# Mutating a helical minibinder against the antirestriction protein ArdA

The starting design was a 74-residue minibinder that laid two helices across a patch of strands and an adjoining loop on ArdA, an antirestriction protein from Flavobacteriales. All structures and binding effects described here were computed, and none were measured.

Target sequence (possibly a single domain of the protein): MANLLNCLDTVSIYVGTYRKYNEGSLFGKWLNLSDYSDYNELMEAMKDLHKDEEDPEFMFQDYECSPFFVNLKLISESYLSRDIYEIADQINTSGLEVEVVEAYLDCIGYYSKDLDELLERISDSYYGEYDSDEDFAQHILEEDGTIPENLPSVLYIDWEMTAKHIMYDYSASNGYYFRN

Starting binder: MSEEEEREEAEREAKFLLIADQKFRLRREALAAGMSRADARELQEEYLERVEEAGSDITFDAIEEIYEELRARL

Co-folded model of the target and the binder:
């Protein structure tokens, strides 16, 4: 896994315009969002790229990003959120890895238009990474004291069935576990 | 406008859409094959240069040939 200093390190857009596309030109350029300090600096770079147009209507003809940028509606063919740098900073300061945010959106989904509220819900519900439902269930029950540390060997726990019951209250994606 | 002129304009539009699709598809395939971002983007630029050198009379077969030739380098 890459050691990302900023969740924007993997975000790039191919910046063209609708005018050029409709005229049969694919002129544009890949811009990496992490090369700029804020939205205004990125916007100035896009305007400079298309300085032959007085009022360019940008078309992001392709883009590379974590799926959560699309799921959060921050990037599309015709849209780039003015708040994308602030949102990235909030994600970076939240301590959440991009993969954890992606997992949450995959298994639980998006409940709120307020991204600050979403990130807080993810952080509050996140239980960590586990290899299986059985491993997760064992961790939870050992931590809360249900399973004593010195369980007699004559006693057998059906971990498959136990995990099924535990998972009624939890969701998981790609090994990341959250409370419902 | 004659039917021939309408067909010729539709053909030019179809070629443009194919070129646009292949341009970005080639980059995605290059990345999937393990190329760096910089190298994949250079390959994409080479594709466009080859298509532009062929000119406005390029055939669908020639478009596919350029794409396949570059894809074979992956």
């Amino acid at each position: 896994m890459a050691n990302l200093l900023n969740c924007l390190d993997t975000v790039s857009i191919y910046v063209g315009t609708y005018r050029k596309y409709n005229e049969g030109s694919l002129f544009g350029k890949w811009l990496n969002l992490s090369d700029y300090s804020d939205y205004n600096e990125l916007m100035e770079a896009m305007k400079d790229l298309h300085k032959d147009e007085e009022d360019p209507e940008f078309m992001f003809q392709d883009y590379e990003c974590s799926p959560f940028f699309v799921n959060l509606k921050l990037i599309s063919e015709s849209y780039l959120s003015r708040d994308i740098y602030e949102i990235a900073d909030q994600i970076n300061t939240s301590g959440l890895e991009v993969e954890v945010v992606e997992a949450y959106l995959d298994c639980i989904g998006y409940y709120s238009k307020d991204l600050d509220e979403l990130l807080e819900r993810i952080s509050d519900s996140y239980y960590g990474e586990y290899d299986s439902d059985e491993d997760f269930a064992q961790h939870i029950l050992e931590e809360d004291g249900t399973i004593p540390e010195n369980l007699p060997s004559v006693l057998y726990i059906d971990w498959e069935m136990t995990a099924k019951h535990i998972m009624y209250d939890y969701s998981a994606s790609n090994g990341y576990y959250f409370r419902n | 406008m004659s039917e021939e002129e309408e067909r010729e304009e539709a053909e030019r539009e179809a070629k443009f859409l194919l070129i646009a699709d292949q341009k970005f598809r080639l980059r995605r395939e290059a990345l999937a094959a393990g190329m760096s971002r910089a190298d994949a983007r250079e390959l994409q630029e080479e594709y466009l240069e080859r298509v532009e050198e062929a000119g406005s009379d390029i055939t669908f077969d020639a478009i596919e040939e350029i794409y396949e030739e570059l894809r074979a380098r992956l």

One side of the modelled interface was mostly hydrophobic. Phe16, on the binder's first helix, rested against target Tyr21 and the loop residues Gly24, Ser25 and Leu26, while binder Ala20 and Leu48 also met Leu26. Nearby, binder Lys23 hydrogen-bonded to target Tyr14, and binder Phe24 lay over Tyr14, Gln61 and Asp62.

The other side was charged. Binder Arg27, on the first helix, formed salt bridges with target Asp62 and Glu64. From the second helix, Arg37 and Arg41 also reached Glu64, and Gln44 hydrogen-bonded to target Trp30. Each variant was built on and compared with the working design, meaning the best one up to that point.

## Lys23Ala/Gln44Asp

Lys23Ala/Gln44Asp was predicted to weaken binding, and the variant could not be placed reliably on the target. Alanine cannot make the hydrogen bonds that Lys23 had formed with target Tyr14 and the Leu26 backbone. Aspartate is shorter than the glutamine that had reached target Trp30, and it brings negative charge toward an acidic surface. Either mutation could have been responsible.

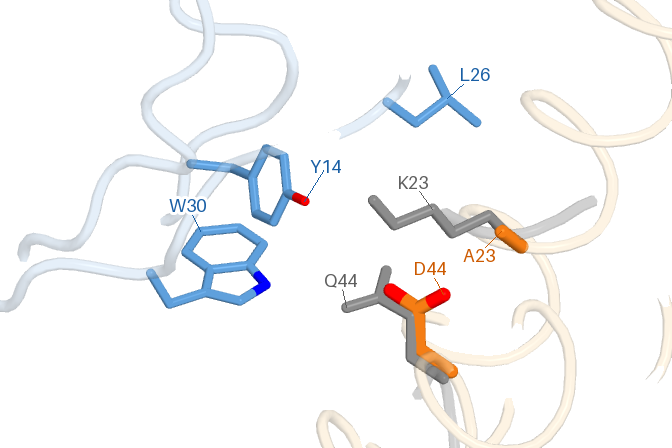
Lys23Ala/Gln44Asp overlaid on the earlier pose, with old side chains in gray, new ones in orange and target Tyr14, Leu26 and Trp30 in blue. Dashes in these pictures mark polar contacts in a single prediction; some don't hold up in repeat predictions, and the text doesn't count them.

## Arg37Phe

The predicted effect of Arg37Phe was negative. The arginine had paired with target Glu64, whereas the variant had no dependable docking position. An uncharged ring cannot form a salt bridge, which was the likely cost.

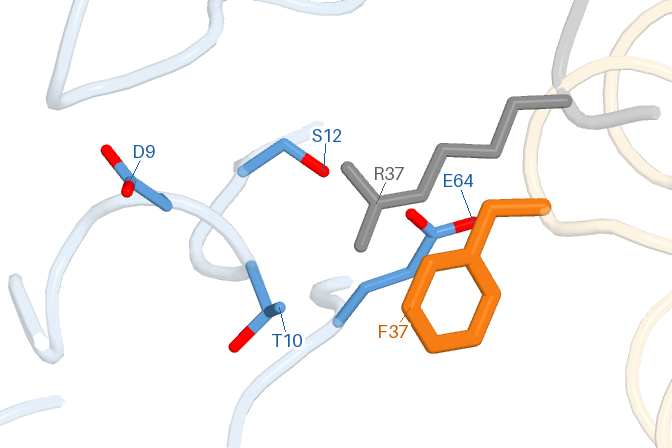
Arg37Phe beside target Asp9, Thr10, Ser12 and Glu64.

## Phe16Thr/Phe24His

Predicted binding weakened with Phe16Thr/Phe24His, and no clear binding mode emerged. Threonine offers much less surface than the ring that had covered target Tyr21 and the loop, and histidine is more polar than the ring that had lain on target Tyr14. Lost hydrophobic packing was a plausible cause, although the two mutations could not be judged separately.

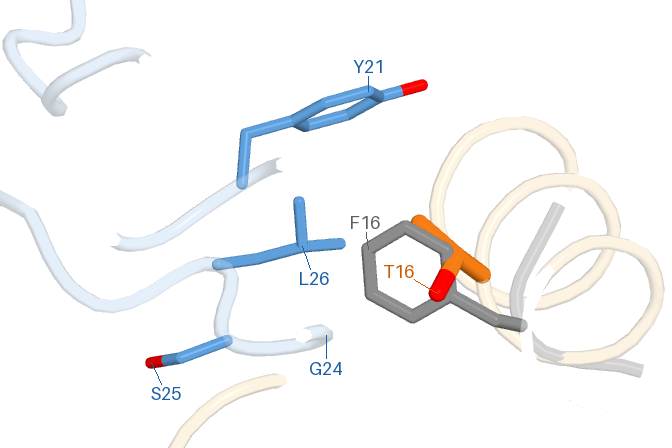
Phe16Thr with target Tyr21, Gly24, Ser25 and Leu26.

## Ala20Ile

Ala20Ile had a negative predicted effect. The alanine's methyl group had touched target Leu26, but with isoleucine the binder's placement became uncertain. A larger hydrophobic side chain often suits a neighbouring leucine, and the contacts did not explain why this one fared worse.

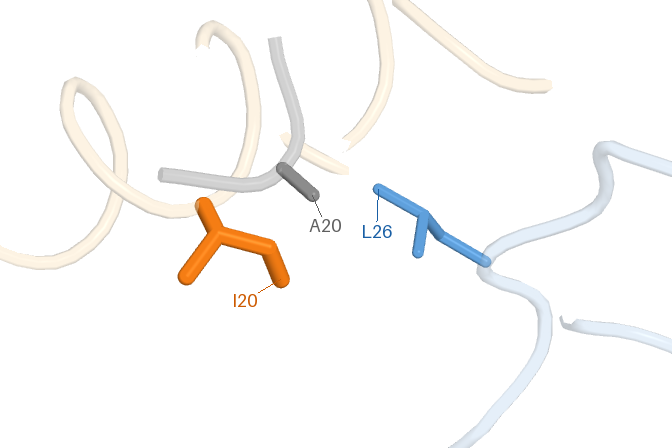
Ala20Ile next to target Leu26.

## Gln44Arg

Gln44Arg was predicted to weaken binding, so the starting sequence remained the working design. Glutamine had hydrogen-bonded to target Trp30, and the variant gave no trustworthy complex to compare. A tryptophan side chain donates a hydrogen bond, which glutamine can accept and arginine cannot. That may have mattered more than any attraction to the target's acids.

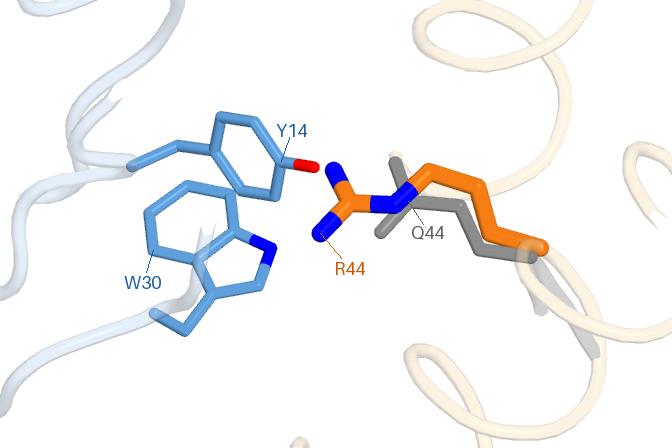
Gln44Arg superimposed on the earlier pose, near target Tyr14 and Trp30.

## Ala20Phe

Ala20Phe was predicted to strengthen binding, and this variant became the working design. Where alanine had met only target Leu26, the ring also reached Tyr21 and Gln61. Elsewhere, binder Ile19 settled against Leu26 and binder Arg37 against Glu64, while Lys23 stopped packing against target Tyr14. Broader coverage of the hydrophobic patch probably helped. Since isoleucine had fared poorly here, added bulk alone could not be the explanation.

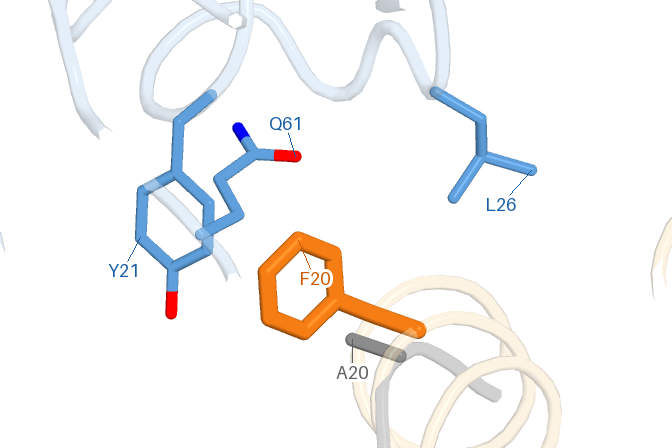
Ala20Phe among target Tyr21, Leu26 and Gln61.

## Glu6Arg/Phe20Pro

The predicted effect of Glu6Arg/Phe20Pro was strongly negative, with no reliable pose. Binder Glu6 had made no lasting contact with the target, whereas Phe20 had touched Tyr21, Leu26 and Gln61. Proline removes that aromatic surface and lacks the backbone NH that holds a helix together. It was therefore the likelier culprit, though it was not tested alone.

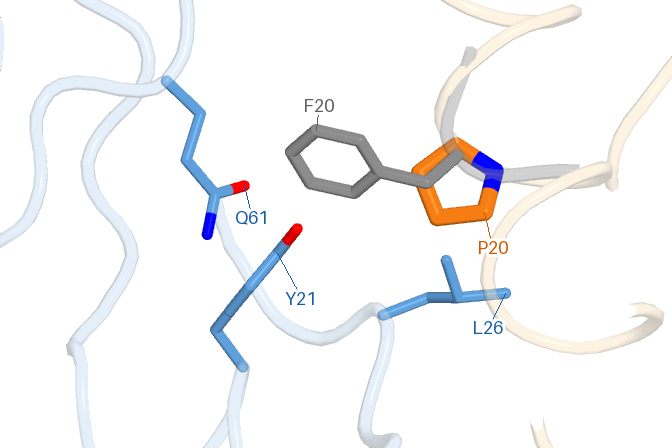
Phe20Pro placed on the earlier pose, with target Tyr21, Leu26 and Gln61.

## Arg41Tyr

Arg41Tyr weakened predicted binding sharply. In the working design, this arginine lay against target Trp30, hydrogen-bonded to Ser12 and Asn32, and formed a salt bridge with Glu64. The variant found no convincing position. Tyrosine can pack against tryptophan, but its neutral, rigid side chain presumably could not sustain the polar network.

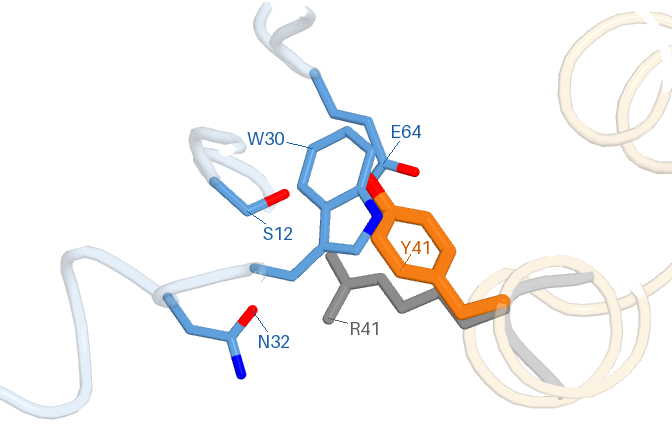
Arg41Tyr overlaid on the earlier pose, with target Ser12, Trp30, Asn32 and Glu64.

## Arg27Met/Arg37Gln

Arg27Met/Arg37Gln had a large negative predicted effect and left the docking unresolved. Arg27 had rested on target Trp30 while pairing with Asp62 and Glu64, and Arg37 had engaged Glu64 and the Thr10 backbone. Methionine can still pack and glutamine can still hydrogen-bond, but both are neutral, which pointed to lost charge pairing as the cause.

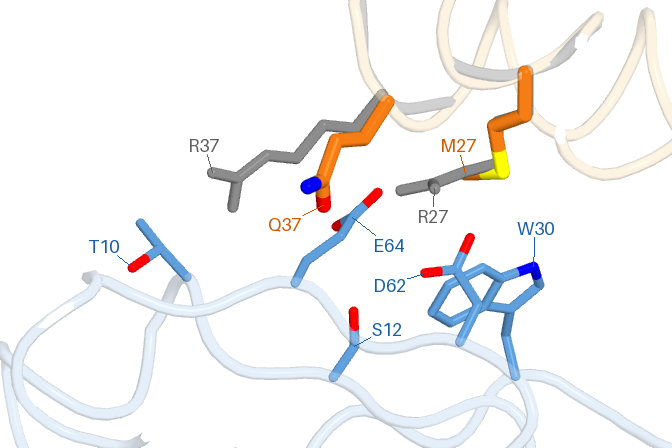
Arg27Met/Arg37Gln set on the earlier pose, near target Thr10, Ser12, Trp30, Asp62 and Glu64.

## Phe24Ile/Arg27Phe

Binding was predicted to be far weaker with Phe24Ile/Arg27Phe, and no well-defined complex resulted. Isoleucine replaced the ring that had covered target Tyr14, Gln61 and Asp62, while phenylalanine replaced the charged partner of Asp62 and Glu64. Covering carboxylates with nonpolar groups is usually costly because they lose water without gaining a partner, and either mutation may have contributed.

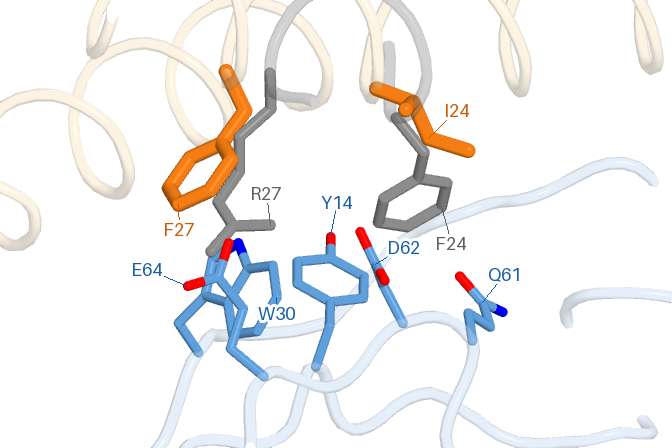
Phe24Ile/Arg27Phe with target Tyr14, Trp30, Gln61, Asp62 and Glu64.

## Ala10Val/Phe20Val

The predicted effect of Ala10Val/Phe20Val was positive, and both valines were carried forward. Binder position 10 had no persistent target contact before or after, and Val20 touched only Leu26, giving up the ring's reach to Tyr21 and Gln61.

Other first-helix contacts also went: Phe16 with target Ser25, Lys23 with the Leu26 backbone, and Phe24 with Tyr14. On the second helix, however, Arg41 gained packing against target Ser12, and Glu45 met target Lys29 and hydrogen-bonded to the Trp30 backbone. The binder may have settled in a way that favored its second helix, but neither valine could be credited alone.

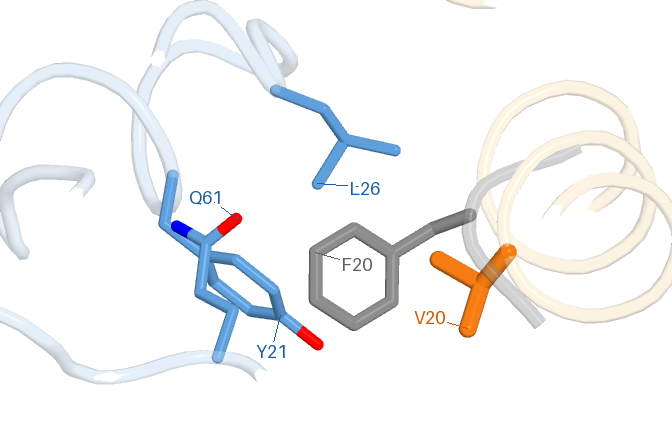
Phe20Val beside target Tyr21, Leu26 and Gln61.

## Arg37Tyr/Glu52Arg

Arg37Tyr/Glu52Arg was predicted to weaken binding greatly. In the working design, Arg37 paired with target Glu64, and Glu52, farther along the second helix, hydrogen-bonded to target Ser25. The variant docked differently, with Tyr37 packing against and hydrogen-bonding to target Arg179, and Arg52 bonding to the backbone of target Gly145. These new contacts more likely reflected the loss of the original fit than a useful alternative.

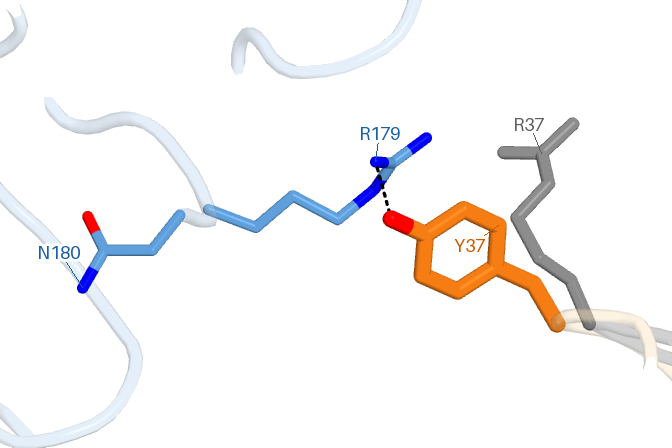
Arg37Tyr near target Arg179 and Asn180, with the old binder superimposed on the new pose.

## Phe16Met/Arg27Glu

For Phe16Met/Arg27Glu, the predicted effect was strongly negative, and the binder had no credible placement. A flexible methionine replaced the ring that had sat on target Tyr21, Gly24 and Leu26. Glutamate reversed the charge facing target Asp62 and Glu64. Repulsion there was an obvious suspect, although poorer packing at the loop could have added to it.

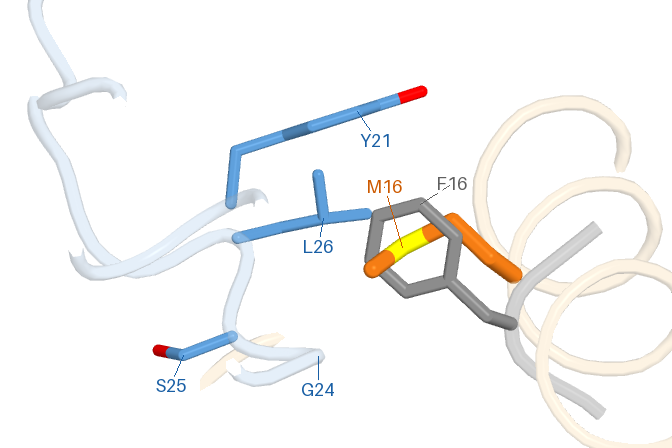
Phe16Met with target Tyr21, Gly24, Ser25 and Leu26.

## Arg41Lys

Arg41Lys caused a large drop in predicted binding. Arginine had packed against target Ser12 and Trp30 while bonding to Asn32 and Glu64, and the lysine variant could not be docked with confidence. Because lysine kept the charge, this position seemed to need arginine's reach and its flat guanidinium group, which donates hydrogen bonds in several directions.

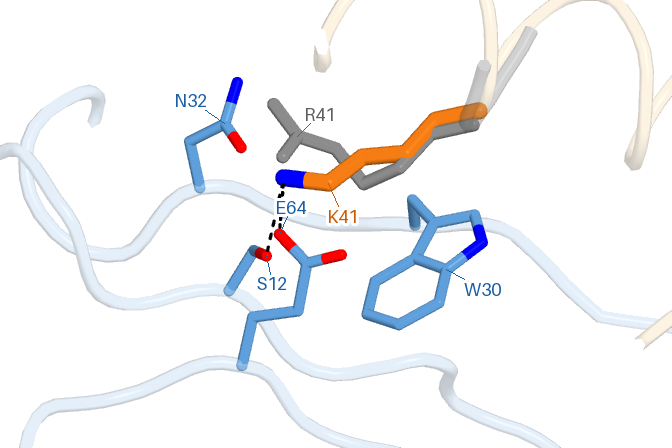
Arg41Lys among target Ser12, Trp30, Asn32 and Glu64.

## Arg37Asn

Predicted binding was much weaker with Arg37Asn, and the pose was uncertain. Short, neutral asparagine could not replace the salt bridge to target Glu64. Together with the phenylalanine result, this suggested a preference for a long, positively charged side chain here.

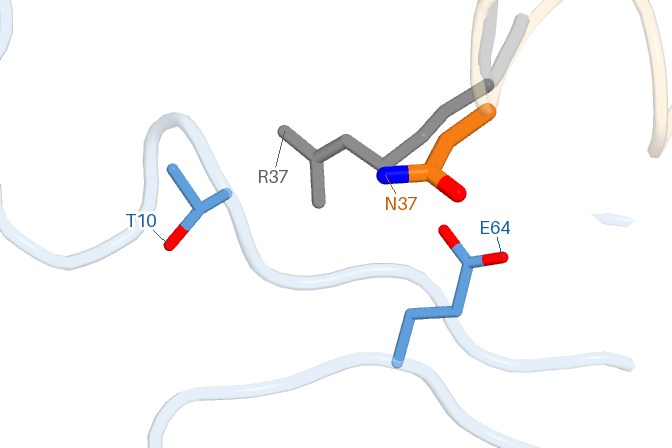
Arg37Asn laid over the earlier pose, beside target Thr10 and Glu64.

## Phe24Glu

Phe24Glu was predicted to strengthen binding and joined the working design. By this stage the ring touched only target Asp62, and glutamate put a like charge close to that same residue, which would normally be unfavorable. Elsewhere, binder Glu45 gained a salt bridge with target Lys29. That may have compensated, but the local contacts did not account for the improvement.

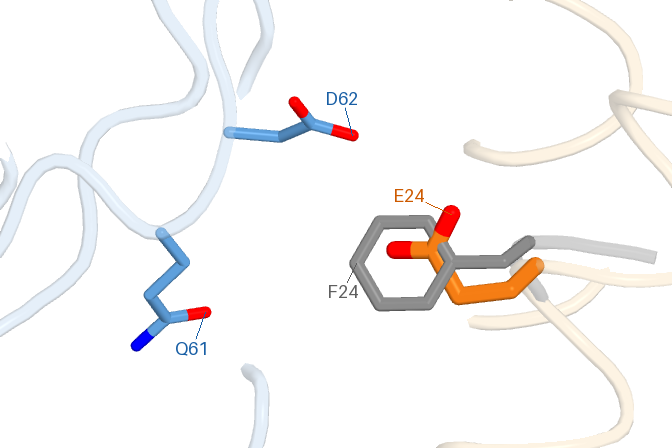
Phe24Glu next to target Gln61 and Asp62.

## Glu24Phe/Arg27Lys

Glu24Phe/Arg27Lys had a positive predicted effect, and both mutations were kept. Restoring phenylalanine removed the like charge beside target Asp62 and brought back packing there. Lys27 retained the salt bridges to Asp62 and Glu64, though it lost arginine's contact with Trp30. New hydrogen bonds linked binder Lys23 to the target's Gln61 backbone and binder Gln44 to Asp62.

This variant differed from the earlier Ala10Val/Phe20Val design only by Arg27Lys and came out ahead of it, so the predictions preferred lysine in that background. The smaller side chain may have let its neighbours approach the target more closely.

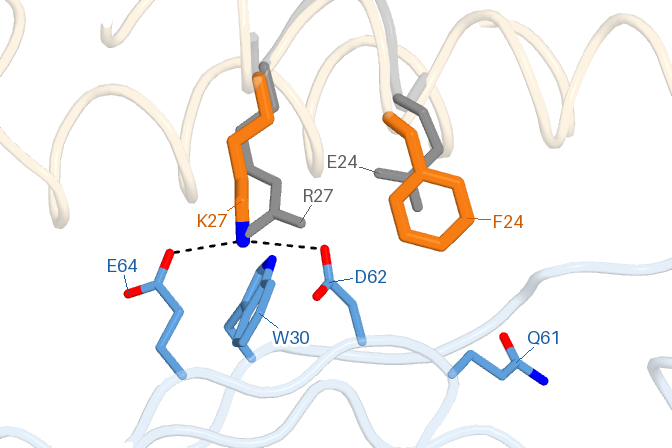
Glu24Phe/Arg27Lys with target Trp30, Gln61, Asp62 and Glu64.

## The resulting design: Ala10Val/Ala20Val/Arg27Lys

The best design overall carried Ala10Val/Ala20Val/Arg27Lys relative to the start. It was predicted to bind far more strongly than the starting design, and its interface was modelled with confidence.

Final binder: MSEEEEREEVEREAKFLLIVDQKFRLKREALAAGMSRADARELQEEYLERVEEAGSDITFDAIEEIYEELRARL

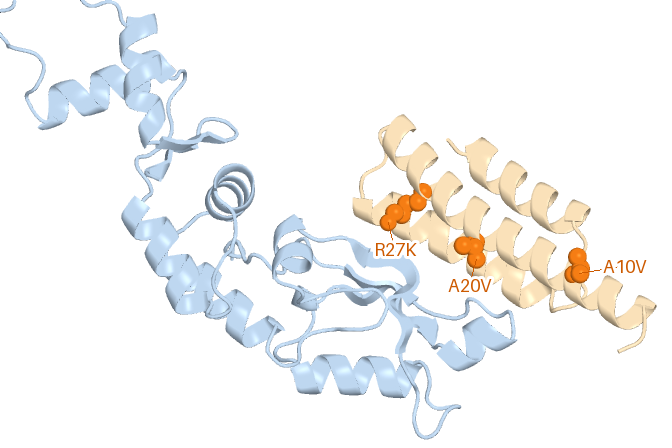
The whole final complex, with the target in pale blue, the binder in pale orange and the Ala10Val/Ala20Val/Arg27Lys side chains as orange spheres.

## What this target wanted from a binder

The predictions favored positive charge facing target Asp62 and Glu64, with different needs at each binder position. Position 27 accepted arginine and did better with lysine, whereas position 41, which also engaged Ser12, Trp30 and Asn32, favored arginine specifically. Every variant that replaced Arg37 fared worse, even though it was not among the final contacts.

Around target Tyr21 and Leu26, the favored binder surface was hydrophobic, made of Phe16, Val20 and Leu48. Position 20 followed no simple size rule, since phenylalanine helped and isoleucine hurt. Binder Lys23, Gln44 and Glu52 supplied hydrogen bonds, and Glu45 lay against target Lys29 and Trp30. Position 24 was more permissive, with both phenylalanine and glutamate appearing in improved designs.

The predictions argued against neutral or acidic replacements for the basic residues around target Glu64, against arginine at position 44 and, less directly, against proline in the first helix or giving up the Phe16 ring.